# Reading a nanobody interface with a RelE/StbE toxin

The target is an mRNA interferase toxin of the RelE/StbE family, from a type II toxin-antitoxin system of candidate phyla bacteria.

Target sequence: MQVSFSPQFIRLFRKLPSALQEEALEKIEVFKDASNHQQLKVHKLKGELKNCYSFSVNYQYRILFLYFDKRKTEAVLLTVGDHDVYRGQ

Starting nanobody (VHH) sequence: EVQLVESGGGLVQAGGSLRLSCAASGFTFSDALMGWYRQAPGKQRVVVASIIGTTIIEYSNSVKGRFTISRDNAKNTVYLQMNSLKPEDTAVYYCAKGADGIVGEYPSNVDYWGQGTQVTVSS

Predicted structure:
């Protein structure tokens, strides 16, 4: 599975502490293999963002994404941040 | 039945502004990916802007800084504020509801289209 980054993702990623940046990059590599998606807790969100999917970076941080098209062979990463911020609306 | 009804198009001089509205019905609006596309004469329909929720917003490079997409979930309406209009912005503008879980930058990913509203920018 291929992965690309949105401009918003890049801006948010650059604001993370360097240790968290490294952890996020590691999990992005793990995410490229779809057999790891259960391990990463890939799932569709609920509420305002239910059109989006997420996967875990760690117990506190998540990455939100959409698929590039209906074939679902590529993911476009949208945001990275504390999961409570994405659910708190 | 899904309906998307655009309004606010018209004729405007270069440098002017227009605000497009799209009234939506027939689906759960608040969680839908909504977008604006445009089609100039003889060209393909291309994405202008997209919005998920109120915070995940993307623009094409040609309109970034001049156009603003927004939504009002209480009114089931998505807006496009178009400032500093140029003749190359002349097009039919379409409201679109994107497919669930898929980015809205390609027309083939759109679930439903409005009928379009004409925007004409004179020099």
């Amino acid at each position: 599975m291929q992965v690309s980054f949105s401009p918003q993702f890049i801006r948010l990623f650059r604001k993370l502490p360097s240790a968290l940046q490294e952890e996020a990059l590691e999990k992005i590599e793990v995410f490229k293999d779809a057999s790891n998606h259960q391990q990463l807790k890939v799932h569709k969100l609920k509420g305002e963002l239910k059109n989006c999917y997420s996967f875990s970076v760690n117990y506190q941080y998540r990455i939100l994404f959409l698929y590039f098209d209906k074939r679902k062979t590529e993911a476009v990463l949208l945001t990275v941040g504390d999961h409570d911020v994405y659910r708190g609306q | 039945e899904v309906q998307l009804v655009e309004s606010g198009g018209g004729l405007v001089q270069a440098g002017g502004s227009l605000r497009l509205s799209c009234a939506a019905s027939g689906f759960t609006f608040s969680d839908a990916l909504m977008g604006w596309y445009r089609q100039a004469p003889g060209k393909q329909r291309v994405v202008v802007a997209s919005i998920i929720g109120t915070t995940i917003i993307e623009y094409s490079n040609s309109v970034k800084g001049r156009f603003t997409i927004s939504r009002d979930n209480a009114k089931n309406t998505v807006y496009l504020q178009m400032n500093s209009l140029k003749p190359e912005d002349t097009a039919v503008y379409y409201c679109a509801k994107g497919a669930d879980g898929i980015v809205g930058e390609y027309p083939s990913n759109v679930d439903y289209w409005g009928q379009g509203t004409q925007v004409t920018v004179s020099s």

The site combines two target loop regions, Lys44 to Cys52 and Phe68 to Lys70, with strand residues that include Leu66, Tyr67, Val76 and Leu78. All structures and outcomes here are predicted, with no input from measurement.

Each variant is compared with the parent sequence, meaning the best design so far, and only improvements are carried forward. Numbering is sequential along each chain and follows no antibody scheme.

## The CDR3 flank and CDR2

Binder Tyr106 rests against target Phe68, while binder Ser108 has no consistent partner. Which way does binding move with Y106N and S108N together?

Nowhere; predicted binding stays about flat. Neither asparagine makes a lasting contact, which suggests that the tyrosine ring contributes little on balance.

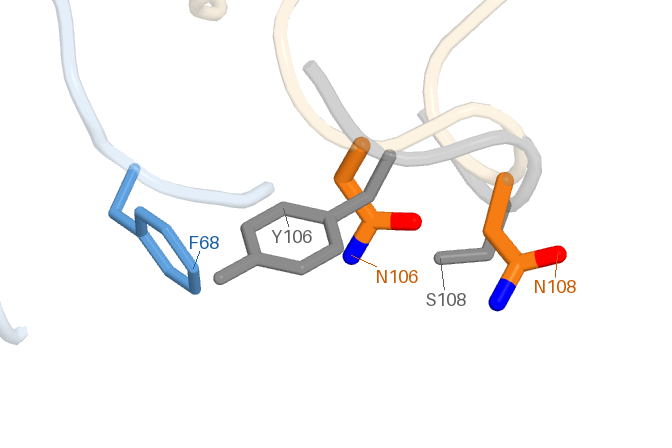
Y106N and S108N are shown near target Phe68, with old side chains gray, new ones orange and target residues blue. Dashes in these pictures mark polar contacts in a single prediction; the description keeps to bonds found in a majority of the models.

Binder Thr54 hydrogen-bonds to target Glu48 through both backbone and side chain. How does T54E alter the interaction?

The predicted interaction is greatly diminished, and no reliable bound arrangement emerges. Placing one carboxylate beside another probably causes repulsion.

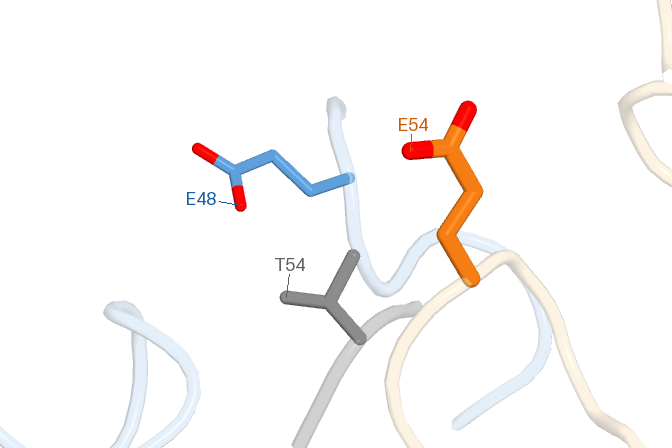
T54E is shown with target Glu48.

Binder Ile56 lies against target Leu49 and Leu78. Is it true or false that I56T would cost some binding?

True, much of the predicted binding is lost, and the nanobody cannot be placed with confidence. The smaller, more polar threonine is probably a poor partner for these leucines.

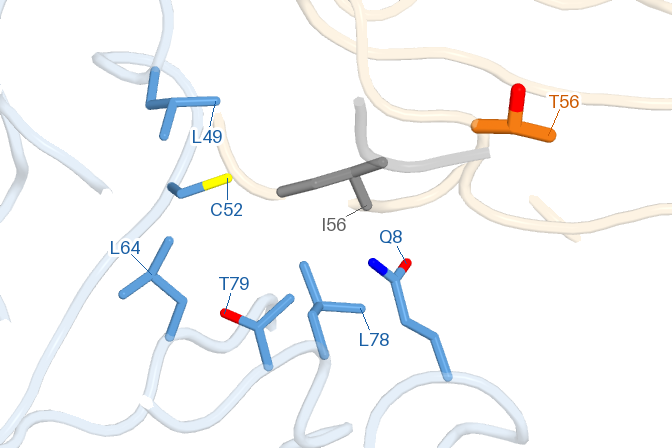
I56T is overlaid on the parent's pose, near target Leu49, Leu78 and Thr79.

Binder Gly53 only grazes target Glu48. Is the G53P variant a stronger binder?

No, it is predicted to be far weaker, with no dependable model of the complex. Proline restricts the backbone and may prevent a CDR2 shape that glycine allows.

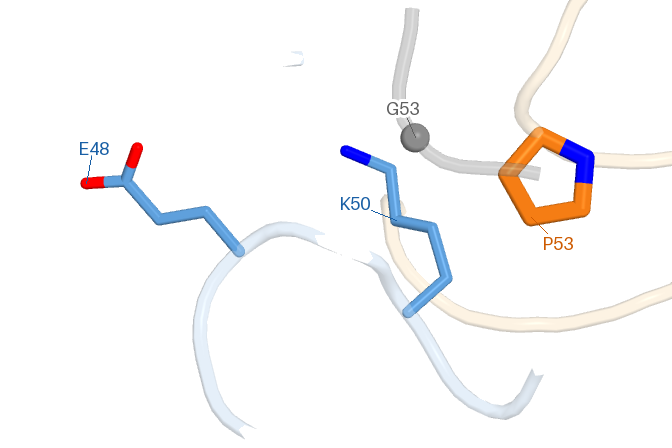
G53P is shown with target Glu48 and Lys50.

## The charged rim

Binder Asp111 makes marginal contact with target Lys70. What would you expect from D111Y?

Expect much weaker binding, with an uncertain bound position. A negative charge near the lysine may help, but so faint a contact does not explain the size of the drop.

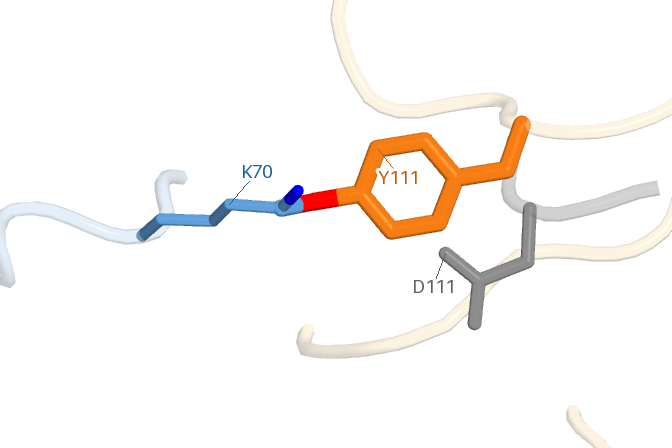
D111Y is shown with target Lys70.

Binder Ser30 just brushes target Glu48. How would you rate S30W?

Very harmful, by prediction, and no convincing complex forms. The bulky indole may not fit beside this target loop.

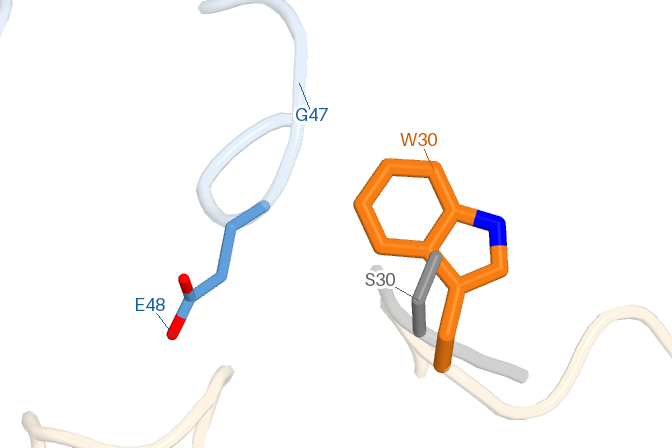
S30W is shown with target Gly47 and Glu48.

Binder Asp31 sits against target Glu48 and Lys50, forming a salt bridge with the lysine. Which way does binding move with D31E?

Upward, in the prediction, so D31E joins the parent sequence. Glu31 keeps the packing and salt bridge with Lys50 but leaves Glu48, which gains a hydrogen bond from binder framework residue Asn73 and loses one from binder Thr54. The longer side chain may reach the lysine while staying clear of a like charge.

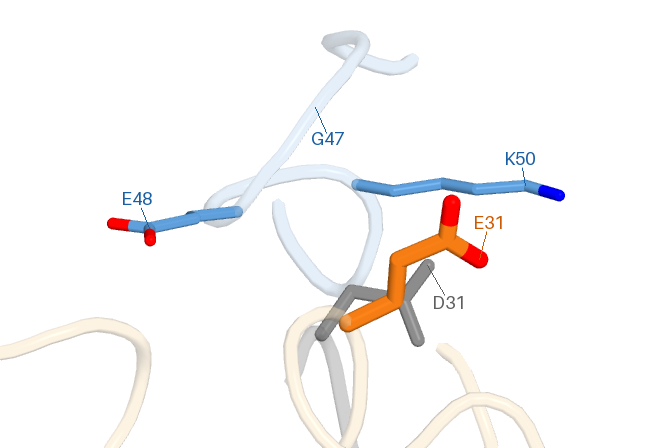
D31E is shown with target Gly47, Glu48 and Lys50.

## CDR3 along the target strand

Binder Ile102 leans on target Asp69 and Lys70. How does I102L alter the interaction?

The modelled interaction is enhanced, and the mutation is kept. Leu102 holds those contacts and adds target Tyr67. Moving the branch farther from the backbone probably lets a side chain of the same size fit more closely.

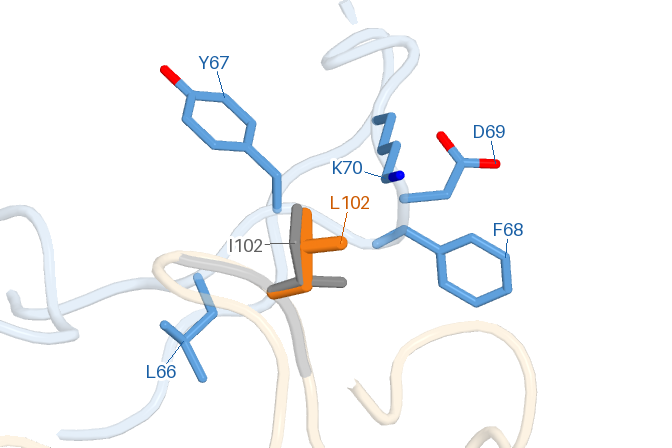
I102L is shown with target Leu66 through Lys70.

Binder Val103 nestles among target Leu66, Phe68 and Val76, and its backbone hydrogen-bonds to that of target Tyr67. Is it true or false that V103Q would cost some binding?

True, predicted binding falls sharply, leaving no trustworthy pose. This nonpolar patch probably cannot satisfy the hydrogen-bonding needs of a glutamine amide.

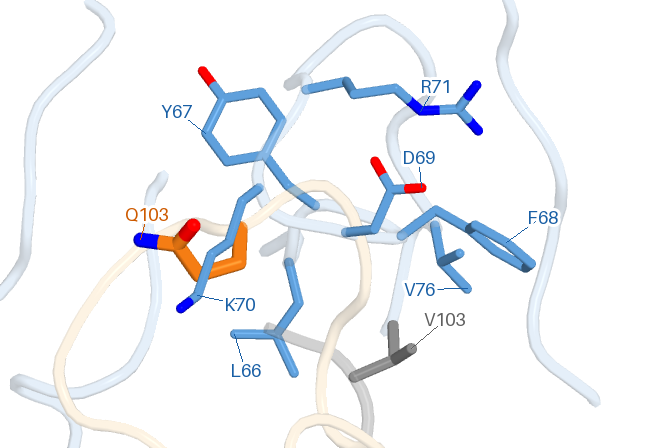
V103Q is overlaid on the parent's pose, near target Leu66, Tyr67, Phe68 and Val76.

Binder Tyr106 still contacts target Phe68. Is the Y106V variant a stronger binder?

Yes, it is predicted to be stronger, and it becomes the parent sequence. Val106 also touches Phe68. A compact hydrophobe may fit more easily than tyrosine while preserving the contact that asparagine gives up.

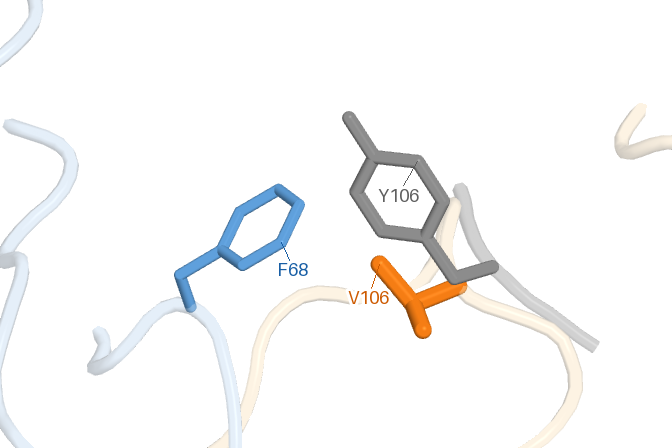
Y106V is shown with target Phe68.

Binder Val103 occupies the target's Leu66, Phe68 and Val76 patch, while binder Gly104 has no stable contact. What would you expect from V103I with G104M?

Expect stronger binding, probably; both mutations are carried forward. Ile103 keeps the patch and the backbone bond to target Tyr67, and Met104 finds no regular partner. Elsewhere, binder Glu31 loses its salt bridge, and binder Gly101 loses a hydrogen bond to target Asn51, though their backbones stay paired. Fuller packing or a stiffer loop could explain the gain, so neither mutation can take the credit alone.

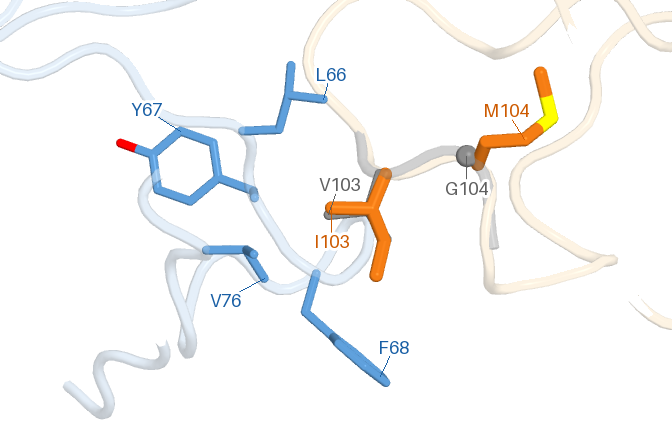
V103I and G104M are shown with target Leu66, Tyr67, Phe68 and Val76.

## CDR1 and CDR3 around target Asn51 and Tyr67

Binder Glu31 now touches target Gly47 and Lys50, and its backbone bonds to target Asn51. Binder Ile103 covers the nonpolar patch. How would you rate E31D with I103A?

Very harmful to predicted binding. Asp31 regains the Lys50 salt bridge and touches target Glu48, which loses its bond to binder Asn73. Ala103 keeps its backbone bond and target Phe68 but no longer reaches target Leu66 or Val76. Lost packing and the reversal of D31E may both contribute.

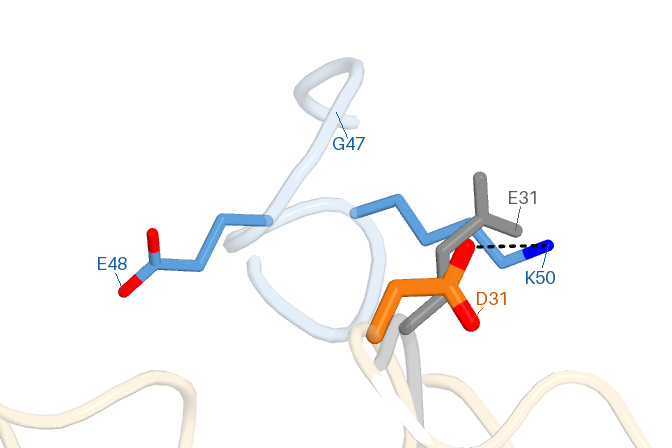
E31D is shown with target Gly47, Glu48 and Lys50.

Binder Gly101 makes backbone-to-backbone hydrogen bonds with target Asn51 and Tyr67. Which way does binding move with G101L?

Steeply downward, as computed. Leu101 contacts target Lys44, Asn51, Cys52 and Tyr53, but the Asn51 backbone bond disappears, as does the salt bridge from binder Asp100 to Lys44. Making room for a side chain probably displaces this closely fitted segment.

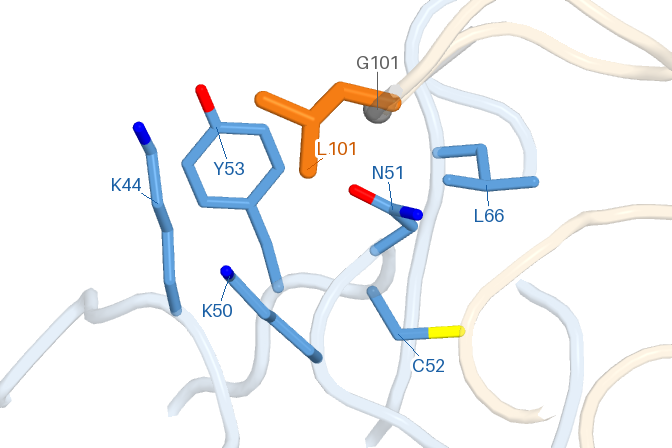
G101L is shown with target Lys44, Asn51, Cys52 and Tyr53.

Binder Leu33 rests on target Asn51. How does L33Y alter the interaction?

It leaves the predicted interaction essentially unaltered, so leucine stays. Tyr33 keeps Asn51 and also reaches target Leu66. There seems to be room for a ring, but little reward for it.

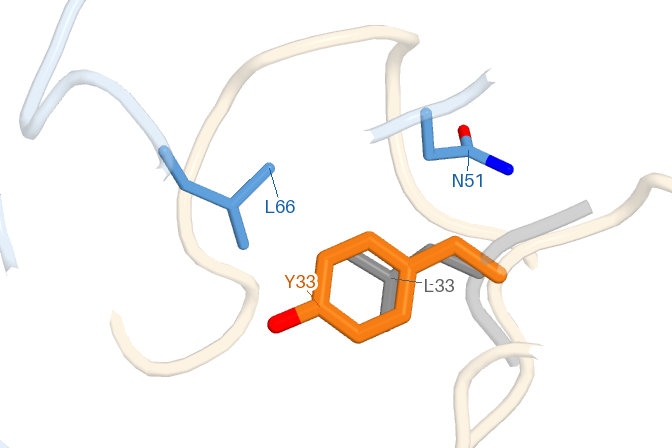
L33Y is shown with target Asn51 and Leu66.

Binder Leu102 lies across target Tyr67, Asp69 and Lys70. Is it true or false that L102G would cost some binding?

True, and the predicted loss is large. Gly102 only skims the surface, and the backbone pairing shifts: binder Gly101 trades target Asn51 and Tyr67 for Lys70, while binder Ile103 gains a bond to target Phe68. Leucine probably helps hold the loop in register.

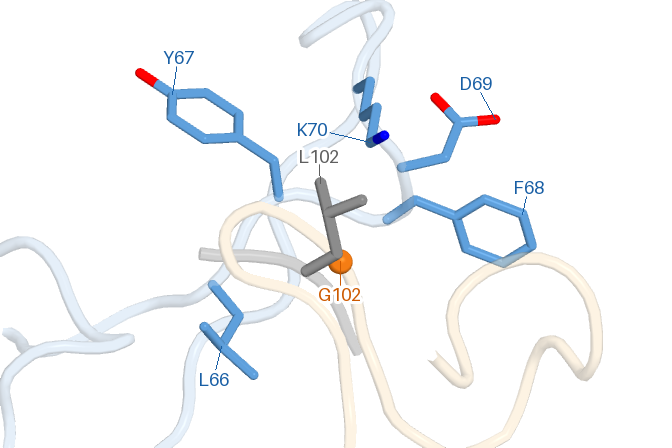
L102G is shown with target Leu66 through Lys70.

Binder Glu31 contacts target Gly47, Lys50 and, through its backbone, Asn51. Is the E31Y variant a stronger binder?

No, it is predicted to be weaker. Tyr31 retains Lys50 and Asn51 but exchanges Gly47 for target Glu48. Among several nearby shifts, binder Asn73 loses Glu48 and binder Ile52 loses target Leu49. The ring may crowd this loop, and it offers no negative charge to the lysine.

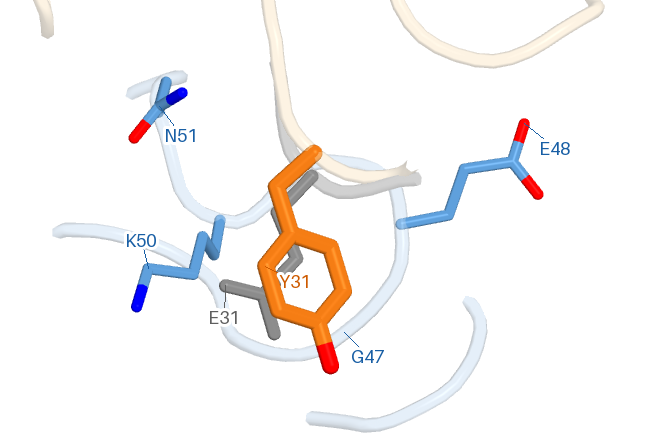
E31Y is shown with target Gly47, Glu48, Lys50 and Asn51.

## CDR1 and CDR2 around target Leu49

Binder Leu33 touches target Asn51, and binder Ile52 touches target Leu49 and Cys52. What would you expect from L33W with I52P?

Expect much weaker binding. Trp33 reaches target Asn51, Cys52 and Leu66, but Pro52 has no persistent contact. Binder Thr55 and Ile57 lose their backbone bonds to target Gln8, and binder Glu58 loses its bond to target Ser6. Proline may distort CDR2, or tryptophan may push it aside; this variant cannot separate the two.

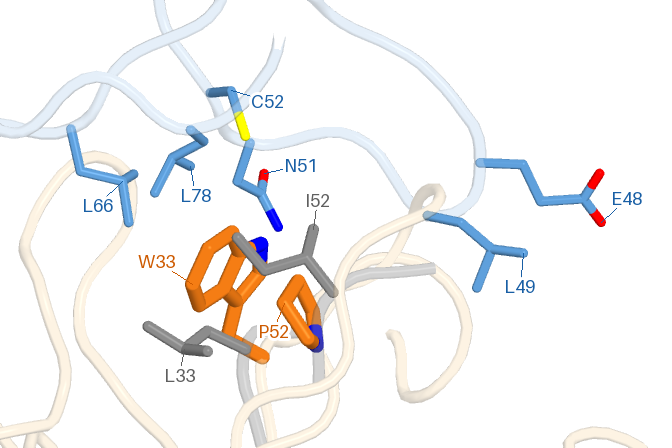
L33W and I52P are shown with target Leu49, Asn51, Cys52 and Leu66.

Binder Gly53 remains in light contact with target Glu48. How would you rate G53F?

Harmful, by prediction. Phe53 meets target Glu48 and Gln89, but binder Ile52, Thr55 and Asn73 lose their contacts with target Leu49, Gln8 and Glu48, respectively. As with proline, replacing glycine probably disturbs how CDR2 sits.

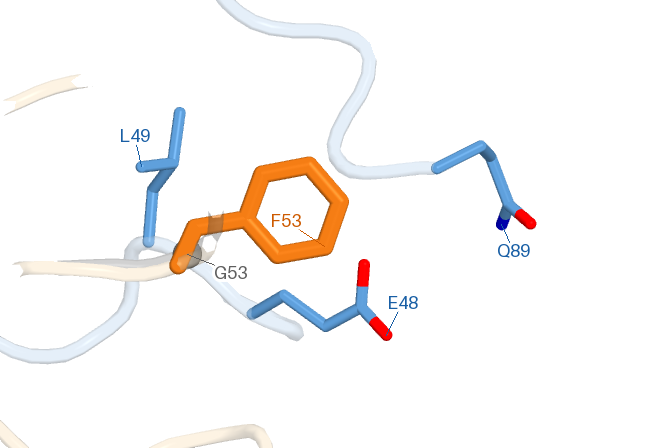
G53F is shown with target Glu48, Leu49 and Gln89.

## The whole interface

The best design carries D31E, I102L, V103I, G104M and Y106V, and is predicted to bind far better than the starting nanobody.

Final sequence: EVQLVESGGGLVQAGGSLRLSCAASGFTFSEALMGWYRQAPGKQRVVVASIIGTTIIEYSNSVKGRFTISRDNAKNTVYLQMNSLKPEDTAVYYCAKGADGLIMEVPSNVDYWGQGTQVTVSS

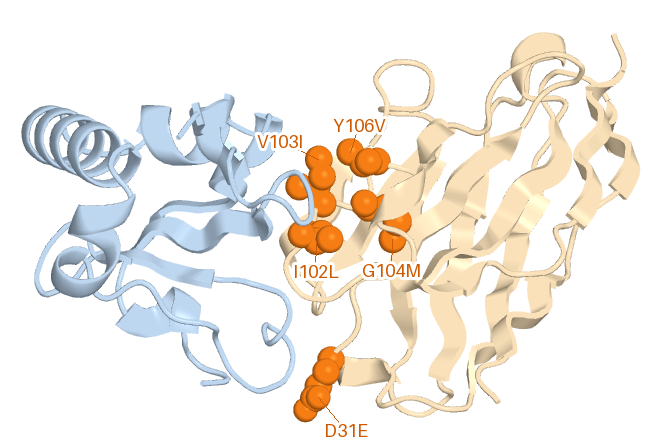
The final complex is shown with the target pale blue, the binder pale orange and side chains that differ from the start as orange spheres.

In the binder's CDR3, the predictions favor close backbone pairing supported by aliphatic side chains. Gly101 pairs with target Asn51 and Tyr67, Leu102 spans target Tyr67, Asp69 and Lys70, and Val106 meets target Phe68. Ile103, favored together with Met104, covers target Leu66, Phe68 and Val76, while Asp100 supplies a salt bridge to target Lys44.

Elsewhere on the binder, they favor glutamate at 31 beside target Lys50, glycine at 53, and hydrophobic residues at 52 and 56, facing target Leu49 and Leu78. Position 33 accepts leucine or tyrosine, and Ser30 and Asp111 each fare better than the aromatic tried in their place.

The predictions argue against polar side chains at binder positions 56 and 103, an acid at 54 beside target Glu48, trimming the CDR3 hydrophobes to glycine or alanine, and adding bulk at Gly53 or Gly101, where new contacts come at the expense of existing hydrogen bonds.